# A nanobody against a Hymenobacter DUF3891 protein

A tryptophan sits in a loop of the target, a DUF3891 domain-containing protein from Hymenobacter, and the starting nanobody rests its CDR1 against it. All structures and binding changes described here are a computational model's predictions, and none has been observed experimentally.

Target sequence: MIVRATPSSFICIAQHEHAQVSGQLAEHWQLPYFEGVARRPEVLLAIQEHDRAWIPLDAEPLWNEQAQAPHSFLDYPPAARLQHYQQGITEVEQQAPYAGLLCSLHYTSFPELAKHPLGLQFLAIEAERQQRLKQELQLTDAAQTATLEFHKRLLRFADNLSLYLCLNEPGTSKAQEHPWYQAGIPFSDYFSFTHQQLVQVEWPTRHQMHIHPSPFADAFAVSLRYQELPKARLAAVGLGQCFAEAPVEELEVWVHSGQA

Starting nanobody: QVQLVESGGGSVQAGGSLRLSCAASGSTAGIFAVAWFRQAPGKGREGVAVIQLFPTYADAVKGRFTISQDNAKNTLYLQMNSLKPEDTAMYYCAASNGMPLFIDPLDPEGYDYWGQGTQVTVSS

Predicted structure:
């Protein structure tokens, strides 16, 4: 669950809805900038499904007593989280082995995993999956390894750009946006279209976002589904009932290439 | 690559207030959590407050301390009110590189960058 607080409510975005936005963004990646285009359907599948592991967790959100908020994807209990990651990766692999491999590479990329016994166990299990899938898909030479890295980086970029939309108040100023993105989209300088500069994002109005440098050609819309949990209602009926009764709302955002 | 420098420490009588500052310089790309820790003489470092998505506080400081961040100045603050002698410690600013997967976000082992510390002394 992605959780953002307002003075009167929590804005809750299911991880799977965020993954759908990631997929919508990645669908507009220009083909001249898309390495390994023969794998494009599997790459897009990996991106749109990369957080499906969260579907059962986000259906029944947990209260974080320390933060006085719903548990977010950052502070969710790690044992349950990592167990569901393994199952979610398996489900994507069953749809397409290459997509499952990308999701596994994505979830094993967090440096903190190596700092905890549960993280080390997860890394070992997923290393075995990755080795098996690389053999089955015959991904053994340097060119295929470079293409796989590009697709992993594309997933990471789409994930981060979607998180920018989820973690900021719509129409946020550059000075007030979440600190994670104030220097630009993390790791985006990998792509050739950036000339080793971080991709910058501005969100000048509720419905209009600008990205520069951009891998996209024409302006397009993405749709973000969310639930608003009023703090007063949450206090009256608890998290479970407040979440179950909250209507799903939708935010449309137009993505423009170039400075605002 | 990020450098953290604390300031604002000093001596105050019980019931007083202090505001700590932590200036960040260098590349902040990939920093996902920022926090205040403290270490009393002869004790280990303990978490005081952290920002990821929301402020989180140790029970001992909840309601008295406020963590905040000025994004435009790359500065983390700790407003300390109603100070007690047991708040006497060296206070450290810390930052985590990458996404934390900790059960406890106040665990010092989850943090990669540390400041030199600033001393807070609360007299009775």
């Amino acid at each position: 669950m992605i959780v953002r607080a307002t003075p009167s409510s929590f804005i809750c975005i299911a991880q799977h809805e965020h993954a759908q936005v990631s997929g919508q963004l990645a669908e507009h990646w220009q083909l001249p900038y898309f390495e390994g285009v023969a794998r494009r359907p599997e790459v897009l599948l990996a991106i749109q499904e990369h957080d499906r592991a969260w579907i059962p967790l986000d259906a029944e959100p947990l209260w974080n007593e320390q933060a006085q908020a719903p548990h977010s994807f950052l502070d969710y209990p790690p044992a349950a989280r990592l167990q569901h990651y393994q199952q979610g990766i398996t489900e994507v692999e069953q749809q397409a082995p290459y997509a499952g491999l990308l999701c596994s590479l994505h979830y094993t990329s967090f440096p903190e995993l190596a700092k905890h016994p549960l993280g080390l166990q997860f890394l070992a299990i997923e290393a075995e999956r990755q080795q098996r899938l690389k053999q089955e898909l015959q991904l053994t030479d340097a060119a295929q390894t470079a293409t796989l890295e590009f697709h992993k980086r594309l997933l990471r970029f789409a994930d981060n750009l979607s998180l920018y939309l989820c973690l900021n108040e719509p129409g946020t100023s550059k000075a007030q946006e979440h600190p994670w993105y104030q220097a630009g989209i993390p790791f985006s300088d990998y792509f050739s279209f950036t000339h080793q500069q971080l991709v910058q994002v501005e969100w000048p109005t509720r419905h209009q976002m600008h990205i520069h440098p951009s891998p996209f050609a024409d302006a397009f819309a993405v749709s973000l589904r969310y639930q608003e949990l009023p703090k007063a209602r949450l206090a009256a009926v608890g998290l479970g009932q407040c979440f179950a009764e909250a209507p799903v709302e939708e935010l449309e955002v137009w993505v423009h290439s170039g400075q605002a | 690559q990020v450098q953290l420098v604390e300031s604002g420490g000093g001596s105050v009588q019980a019931g007083g207030s202090l505001r700590l500052s932590c200036a960040a310089s260098g590349s902040t790309a990939g920093i996902f959590a920022v926090a205040w820790f403290r270490q009393a003489p002869g004790k280990g470092r303990e978490g005081v407050a952290v920002i990821q998505l929301f402020p989180t506080y140790a029970d001992a400081v909840k309601g008295r301390f406020t963590i905040s961040q000025d994004n435009a100045k790359n500065t983390l603050y700790l407003q300390m009110n109603s100070l007690k002698p047991e708040d006497t410690a060296m206070y450290y600013c810390a930052a985590s590189n990458g996404m934390p997967l900790f059960i406890d976000p106040l665990d010092p082992e989850g943090y990669d960058y540390w400041g030199q510390g600033t001393q807070v002394t609360v007299s009775s």

Numbering runs sequentially along each chain and follows no antibody scheme. That tryptophan is the target's Trp180. Nearby, CDR2 lies on the target's Leu74, Leu167 and N-terminal strand, while CDR3 reaches toward its Phe110, Lys115 and His116. Every swap is in the nanobody, and each mutant is built on and compared with the template, the best design so far.

## CDR3 and the helix around Glu112

The first mutant is F32Y/G98Y/I103L. In CDR1, Phe32 packs on the target's Trp180 and hydrogen-bonds to it through the backbone. In CDR3, Gly98 grazes the target's Pro111 and Glu112, and Ile103 has no steady partner.

The combination is predicted to strengthen binding greatly and becomes the template. Tyr32 keeps the Trp180 contacts and adds Pro186. Tyr98 packs on Pro111 and Glu112 and hydrogen-bonds to Lys115, while Leu103 packs on Glu112 and Lys115. The backbones of Leu101 and Leu103 now bond to Glu112, and Phe102 gains the target's Arg81 and Phe110. CDR3 seems better seated on the helix, though no single swap can take the credit.

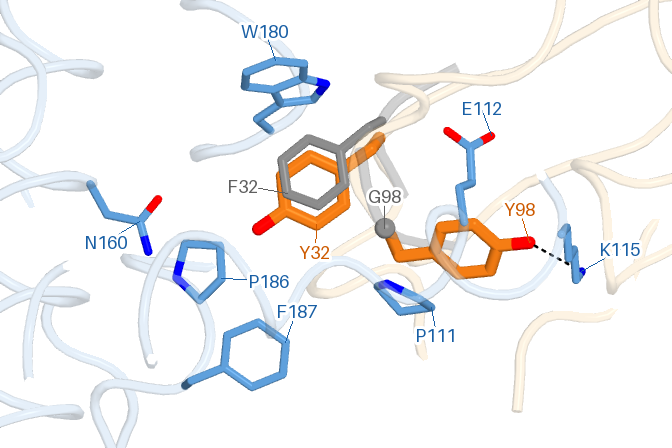
F32Y and G98Y with target Pro111, Glu112, Lys115, Trp180 and Pro186, showing old side chains in gray, new ones in orange and target residues in blue. Each close-up shows one of several predicted models, with close polar atoms joined by dashes; the discussion ignores those that don't recur across predictions.

Q52H/P55F/F102N spans two loops. In CDR2, Gln52 brushes the target's Leu74 and His178, and Pro55 makes no lasting contact. CDR3's Phe102 lies among the target's Arg81, Leu82, Tyr85, Phe110, Glu112 and Leu113.

This set is predicted to weaken binding sharply, and the model finds no reliable placement for the nanobody. A small, polar asparagine probably cannot fill the largely hydrophobic space around Phe102, but the CDR2 swaps may also contribute.

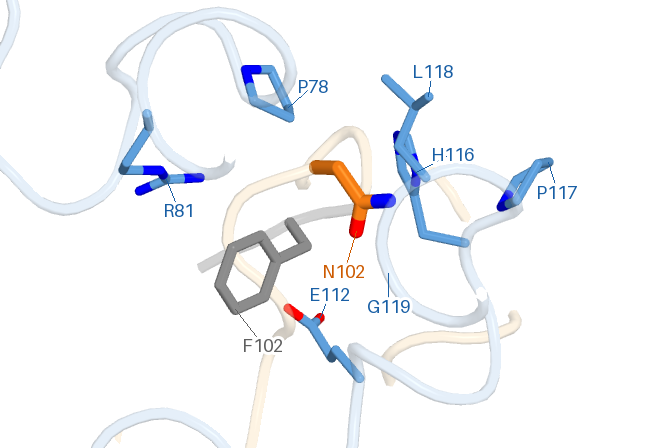
F102N, overlaid on the template's pose, with target Pro78, Arg81, Glu112 and His116.

P100L changes a CDR3 proline that only skims the target's Leu74 and Glu112. The swap is predicted to give binding a large boost and is carried forward. Leu100 packs on Glu112, a modest addition for so large an effect. Removing the proline ring may also let the loop settle more comfortably.

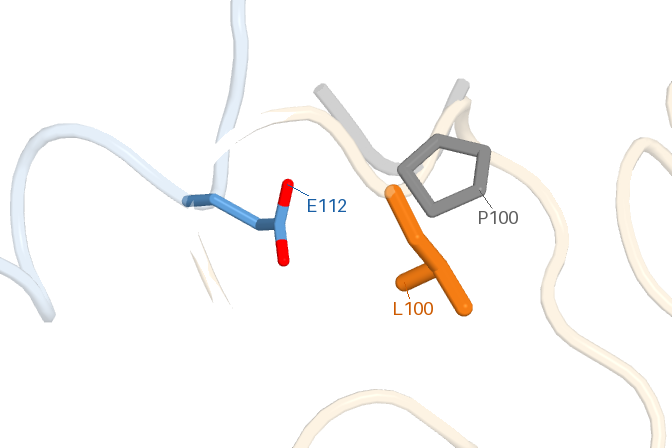
P100L beside target Glu112.

Y98L/L101R/F102D stays within CDR3. Tyr98 holds the target's Pro111, Glu112 and Lys115. Leu101 packs on the target's Leu74 and Phe110, with backbone bonds to Arg81 and Glu112, and Phe102 occupies its pocket alongside.

The mutant is predicted to diminish binding severely, leaving no dependable pose. Placing charges against nonpolar surface is a likely cost, as is losing the tyrosine's hydrogen bond, but these effects cannot be separated.

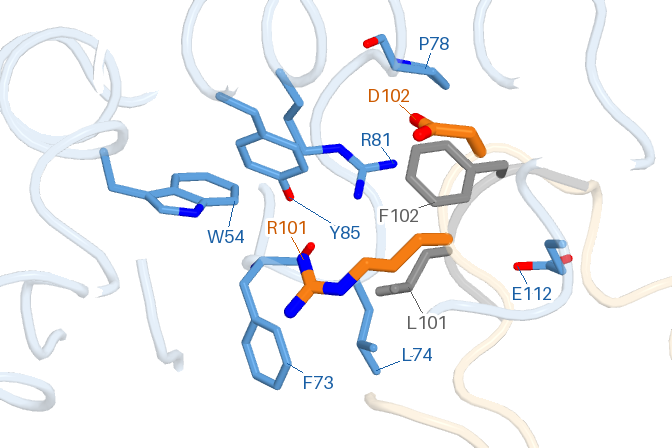
L101R and F102D, superimposed on the template's pose, with target Phe73, Leu74, Arg81, Tyr85 and Glu112.

## CDR2 and the N-terminal strand

F54L replaces a CDR2 ring that rests on the target's Val3, Ala5 and Ala69. Predicted binding is essentially unchanged, and the template stays. Leu54 only grazes the two alanines, and the nanobody's Met99 loses the target's Phe73. The ring's packing apparently adds little.

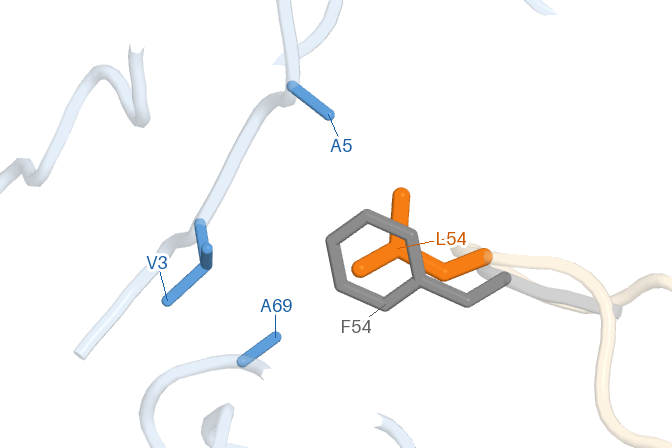
F54L with target Val3, Ala5 and Ala69.

F54N puts a polar amide in place of the same ring. This too is predicted to leave binding about level, so it is not kept. Asn54 has no stable contact, Met99 again leaves Phe73, and the nanobody's Thr56 leaves the target's Gln66. Position 54 therefore seems to bear little of the load.

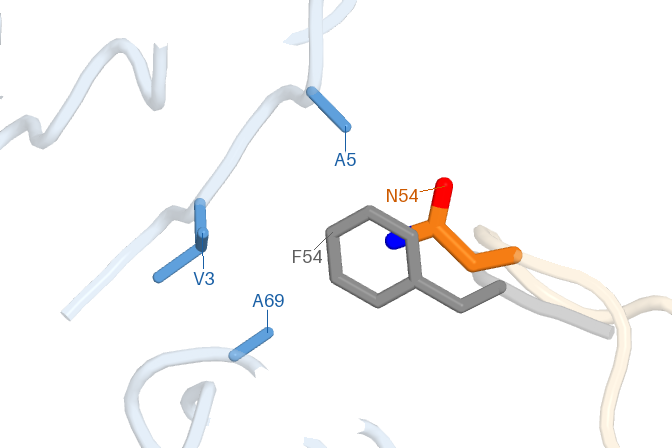
F54N with target Val3, Ala5 and Ala69.

A29L/L53V/F54L pairs the leucine at 54 with two other swaps. CDR1's Ala29 lightly touches the target's Ala183 and Leu198, CDR2's Leu53 packs on its Leu74, Leu167, His178 and Trp180, and Phe54 sits as before.

Together they are predicted to strengthen binding, and this mutant becomes the template. Leu29 spreads over the target's Ala183, Gly184, Pro186 and Leu198. Val53 gives up His178 but keeps the rest, and both it and Leu54 reach the target's Arg4. Because F54L alone is neutral, the gain plausibly comes from Leu29 covering a nonpolar patch, from Val53, or from the combination.

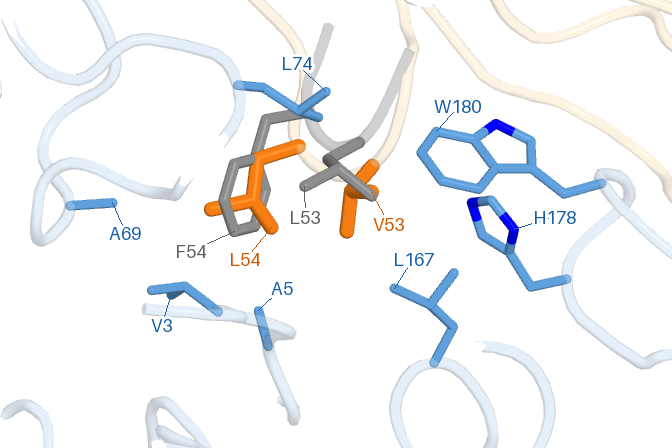
L53V and F54L with target Val3, Ala5, Ala69, Leu74, Leu167, His178 and Trp180.

## Around Glu112, Leu74 and Gln66

L100M/L103Q/L106Y exchanges three CDR3 leucines. Leu100 packs on the target's Glu112, Leu103 on Glu112 and Lys115 with a backbone bond to the former, and Leu106 just reaches the target's Gln66.

These swaps are predicted to weaken binding substantially. Tyr106 packs on Gln66, but Met100 merely brushes Leu74 and Gln103 retains only Lys115. Phe102 also loses its backbone bond to Glu112. The loosened hold on this glutamate probably outweighs the added contact at the edge.

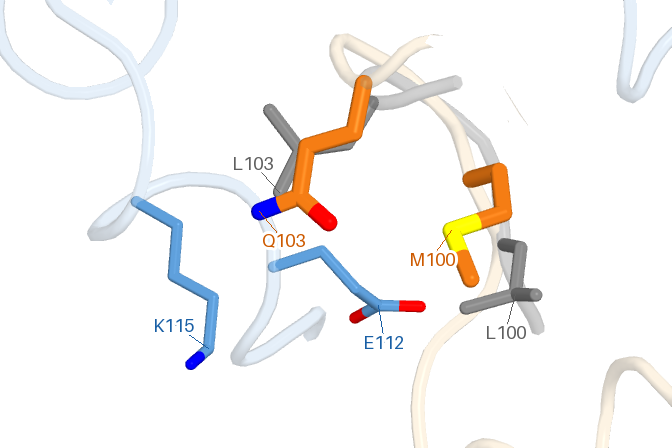
L100M and L103Q with target Glu112 and Lys115.

Q52W enlarges a CDR2 residue that, in this template, packs on the target's Leu74 and bonds to His178 through its backbone. On its own, the swap is predicted to diminish binding greatly, and no convincing pose emerges. The bulky indole likely has too little room here.

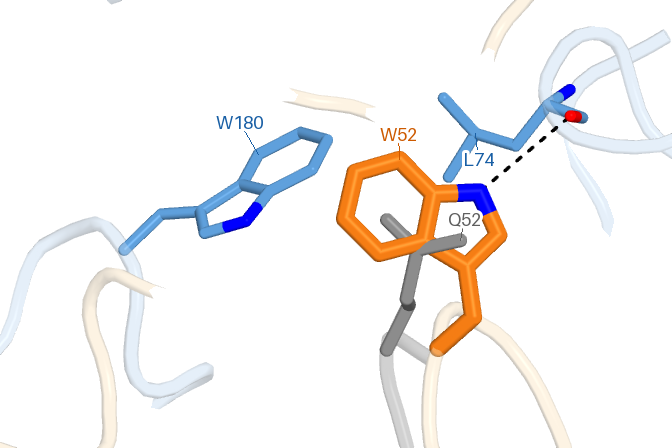
Q52W with target Leu74 and Trp180.

In Y32F/L103M/L106W, the outgoing Tyr32 sits on the target's Trp180, Leu103 on its Glu112 and Lys115, and Leu106 at the fringe of its Gln66. The result is predicted to weaken binding markedly.

Phe32 keeps the Trp180 contacts, Met103 extends to His116, and Trp106 packs on and hydrogen-bonds to Gln66. The nanobody's Asp112 even forms a salt bridge with the target's Lys115. However, the backbone bond from position 103 to Glu112 disappears, and Leu29 slips off Gly184 and Pro186. These losses may matter more than the gains, though the contacts do not settle it.

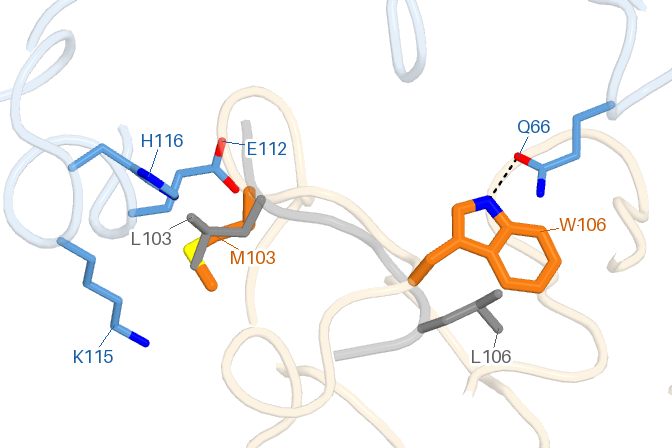
L103M and L106W with target Gln66, Glu112, Lys115 and His116.

T56I/L101Y/F102H alters CDR2's Thr56, which leans on the target's Gln66, along with Leu101, which covers its Phe73, Leu74 and Phe110, and the pocket residue Phe102. The mutant is predicted to diminish binding by a wide margin.

Ile56 adds the target's Asp75, and Tyr101 preserves the leucine's contacts. His102 hydrogen-bonds to Arg81 but no longer packs on Tyr85, Phe110 or His116, and Leu29 again loses Gly184 and Pro186. The smaller, more polar ring may fill the pocket poorly, although its effect is not isolated.

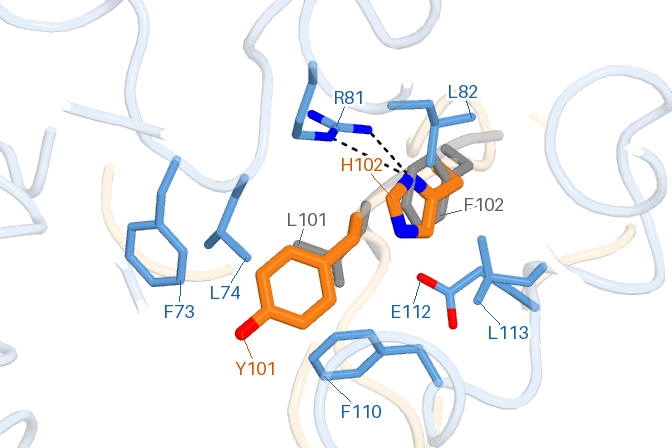
L101Y and F102H with target Phe73, Leu74, Arg81, Leu82, Phe110, Glu112 and Leu113.

L54I/Y57F/F102K combines two conservative CDR2 swaps with a lysine in CDR3. Leu54 touches the target's Arg4, Tyr57 makes a backbone bond to its Gln66, and Phe102 fills the pocket beside its Arg81.

The trio is predicted to weaken binding drastically, with no trustworthy pose. Lys102 is the likeliest cause, since it would bring a positive charge into hydrophobic surroundings next to an arginine.

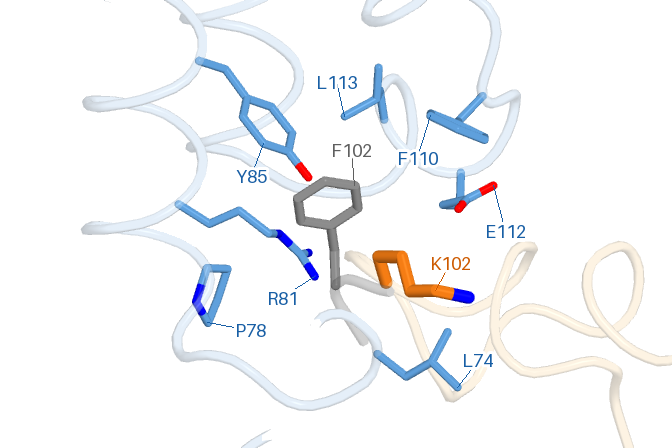
F102K with target Arg81, Tyr85, Phe110, Glu112 and Leu113.

## CDR1 and the Trp180 loop

Y32S shrinks the CDR1 residue that packs on the target's Trp180 and bonds to it through the backbone. This single swap is predicted to diminish binding steeply. Ser32 still touches and hydrogen-bonds to Trp180, but Val53 loses that tryptophan, Leu29 loses Gly184, and Leu100 trades its packing on Glu112 for a backbone bond. A large ring at 32 probably both covers the tryptophan and positions the neighboring residues.

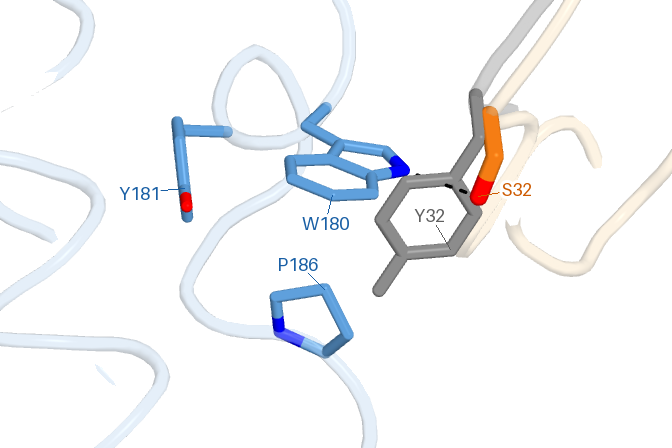
Y32S with target Trp180, Tyr181 and Pro186.

T28N changes a CDR1 threonine that is only in glancing contact with the target's Ala183. It is predicted to weaken binding greatly, and the model cannot place the nanobody with confidence. So faint a contact does not explain this; the threonine may help shape the loop.

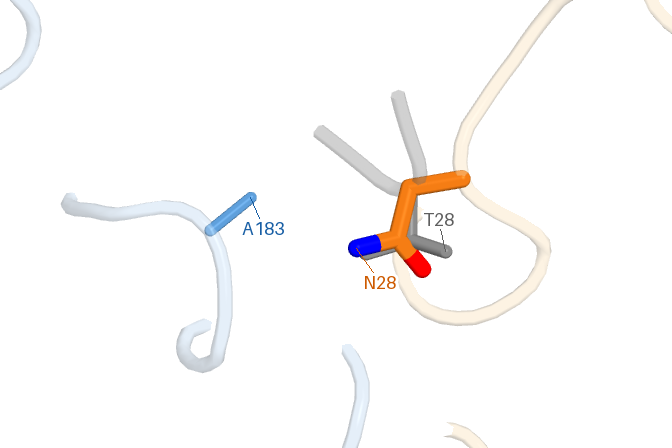
T28N beside target Ala183.

L29W/Y32V/Q52V replaces Leu29 on the target's Ala183, Gly184, Pro186 and Leu198, Tyr32 on its Trp180, and Gln52 by its Leu74 and His178. The mutant is predicted to diminish binding heavily.

The pose shifts. Trp29 moves onto Trp180, Pro186 and Phe187, while Val32 and Val52 pack only on Leu74, and Val53 loses Leu167 and Trp180. Moving the bulk from position 32 to 29 appears to pull the nanobody out of its earlier fit.

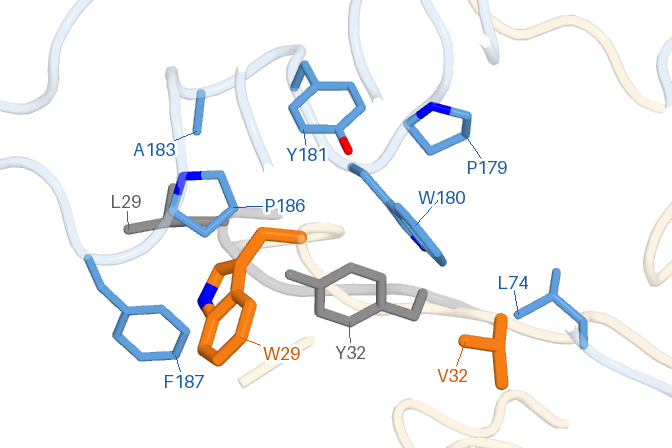
L29W and Y32V with target Leu74, Trp180, Ala183, Pro186 and Phe187.

## The whole interface

The best design carries A29L/F32Y/L53V/F54L/G98Y/P100L/I103L. These swaps are predicted to strengthen binding greatly over the start, and the interface is modelled with confidence.

Final nanobody: QVQLVESGGGSVQAGGSLRLSCAASGSTLGIYAVAWFRQAPGKGREGVAVIQVLPTYADAVKGRFTISQDNAKNTLYLQMNSLKPEDTAMYYCAASNYMLLFLDPLDPEGYDYWGQGTQVTVSS

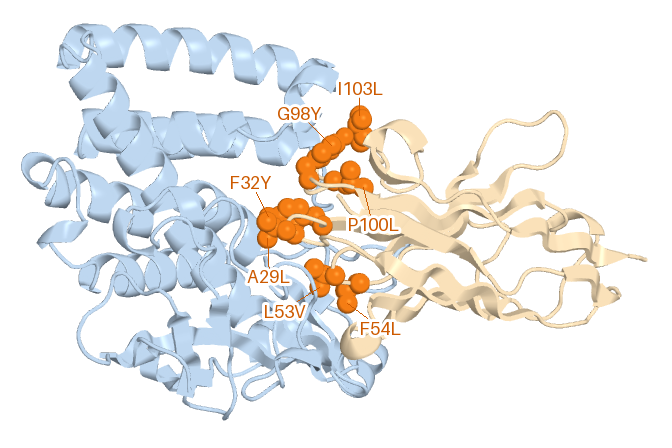
The final complex, with the target in pale blue, the nanobody in pale orange and the side chains that differ from the start as orange spheres.

The predictions favor a nanobody that holds two parts of the target. At the Glu112 helix, they favor CDR3 backbone bonds to that glutamate, Tyr98 reaching Lys115, and leucines at 100, 101 and 103. Phe102 fills the pocket lined by the target's Arg81, Leu82, Tyr85, Phe110 and Leu113. Every mutant with a polar or charged residue at 102 fares much worse, though each also carries other swaps.

At the Trp180 loop, they favor an aromatic ring at nanobody position 32, with tyrosine in the best design, and Leu29 on the nonpolar patch around the target's Pro186. Between the two regions, Gln52 and a compact hydrophobic residue at 53 cover the target's Leu74, while position 54 is tolerant.

The predictions argue against a small residue at 32, tryptophan at 52 and asparagine at 28. They also discourage chasing contacts with the target's Gln66 at the expense of the hold on Glu112 or the Trp180 loop.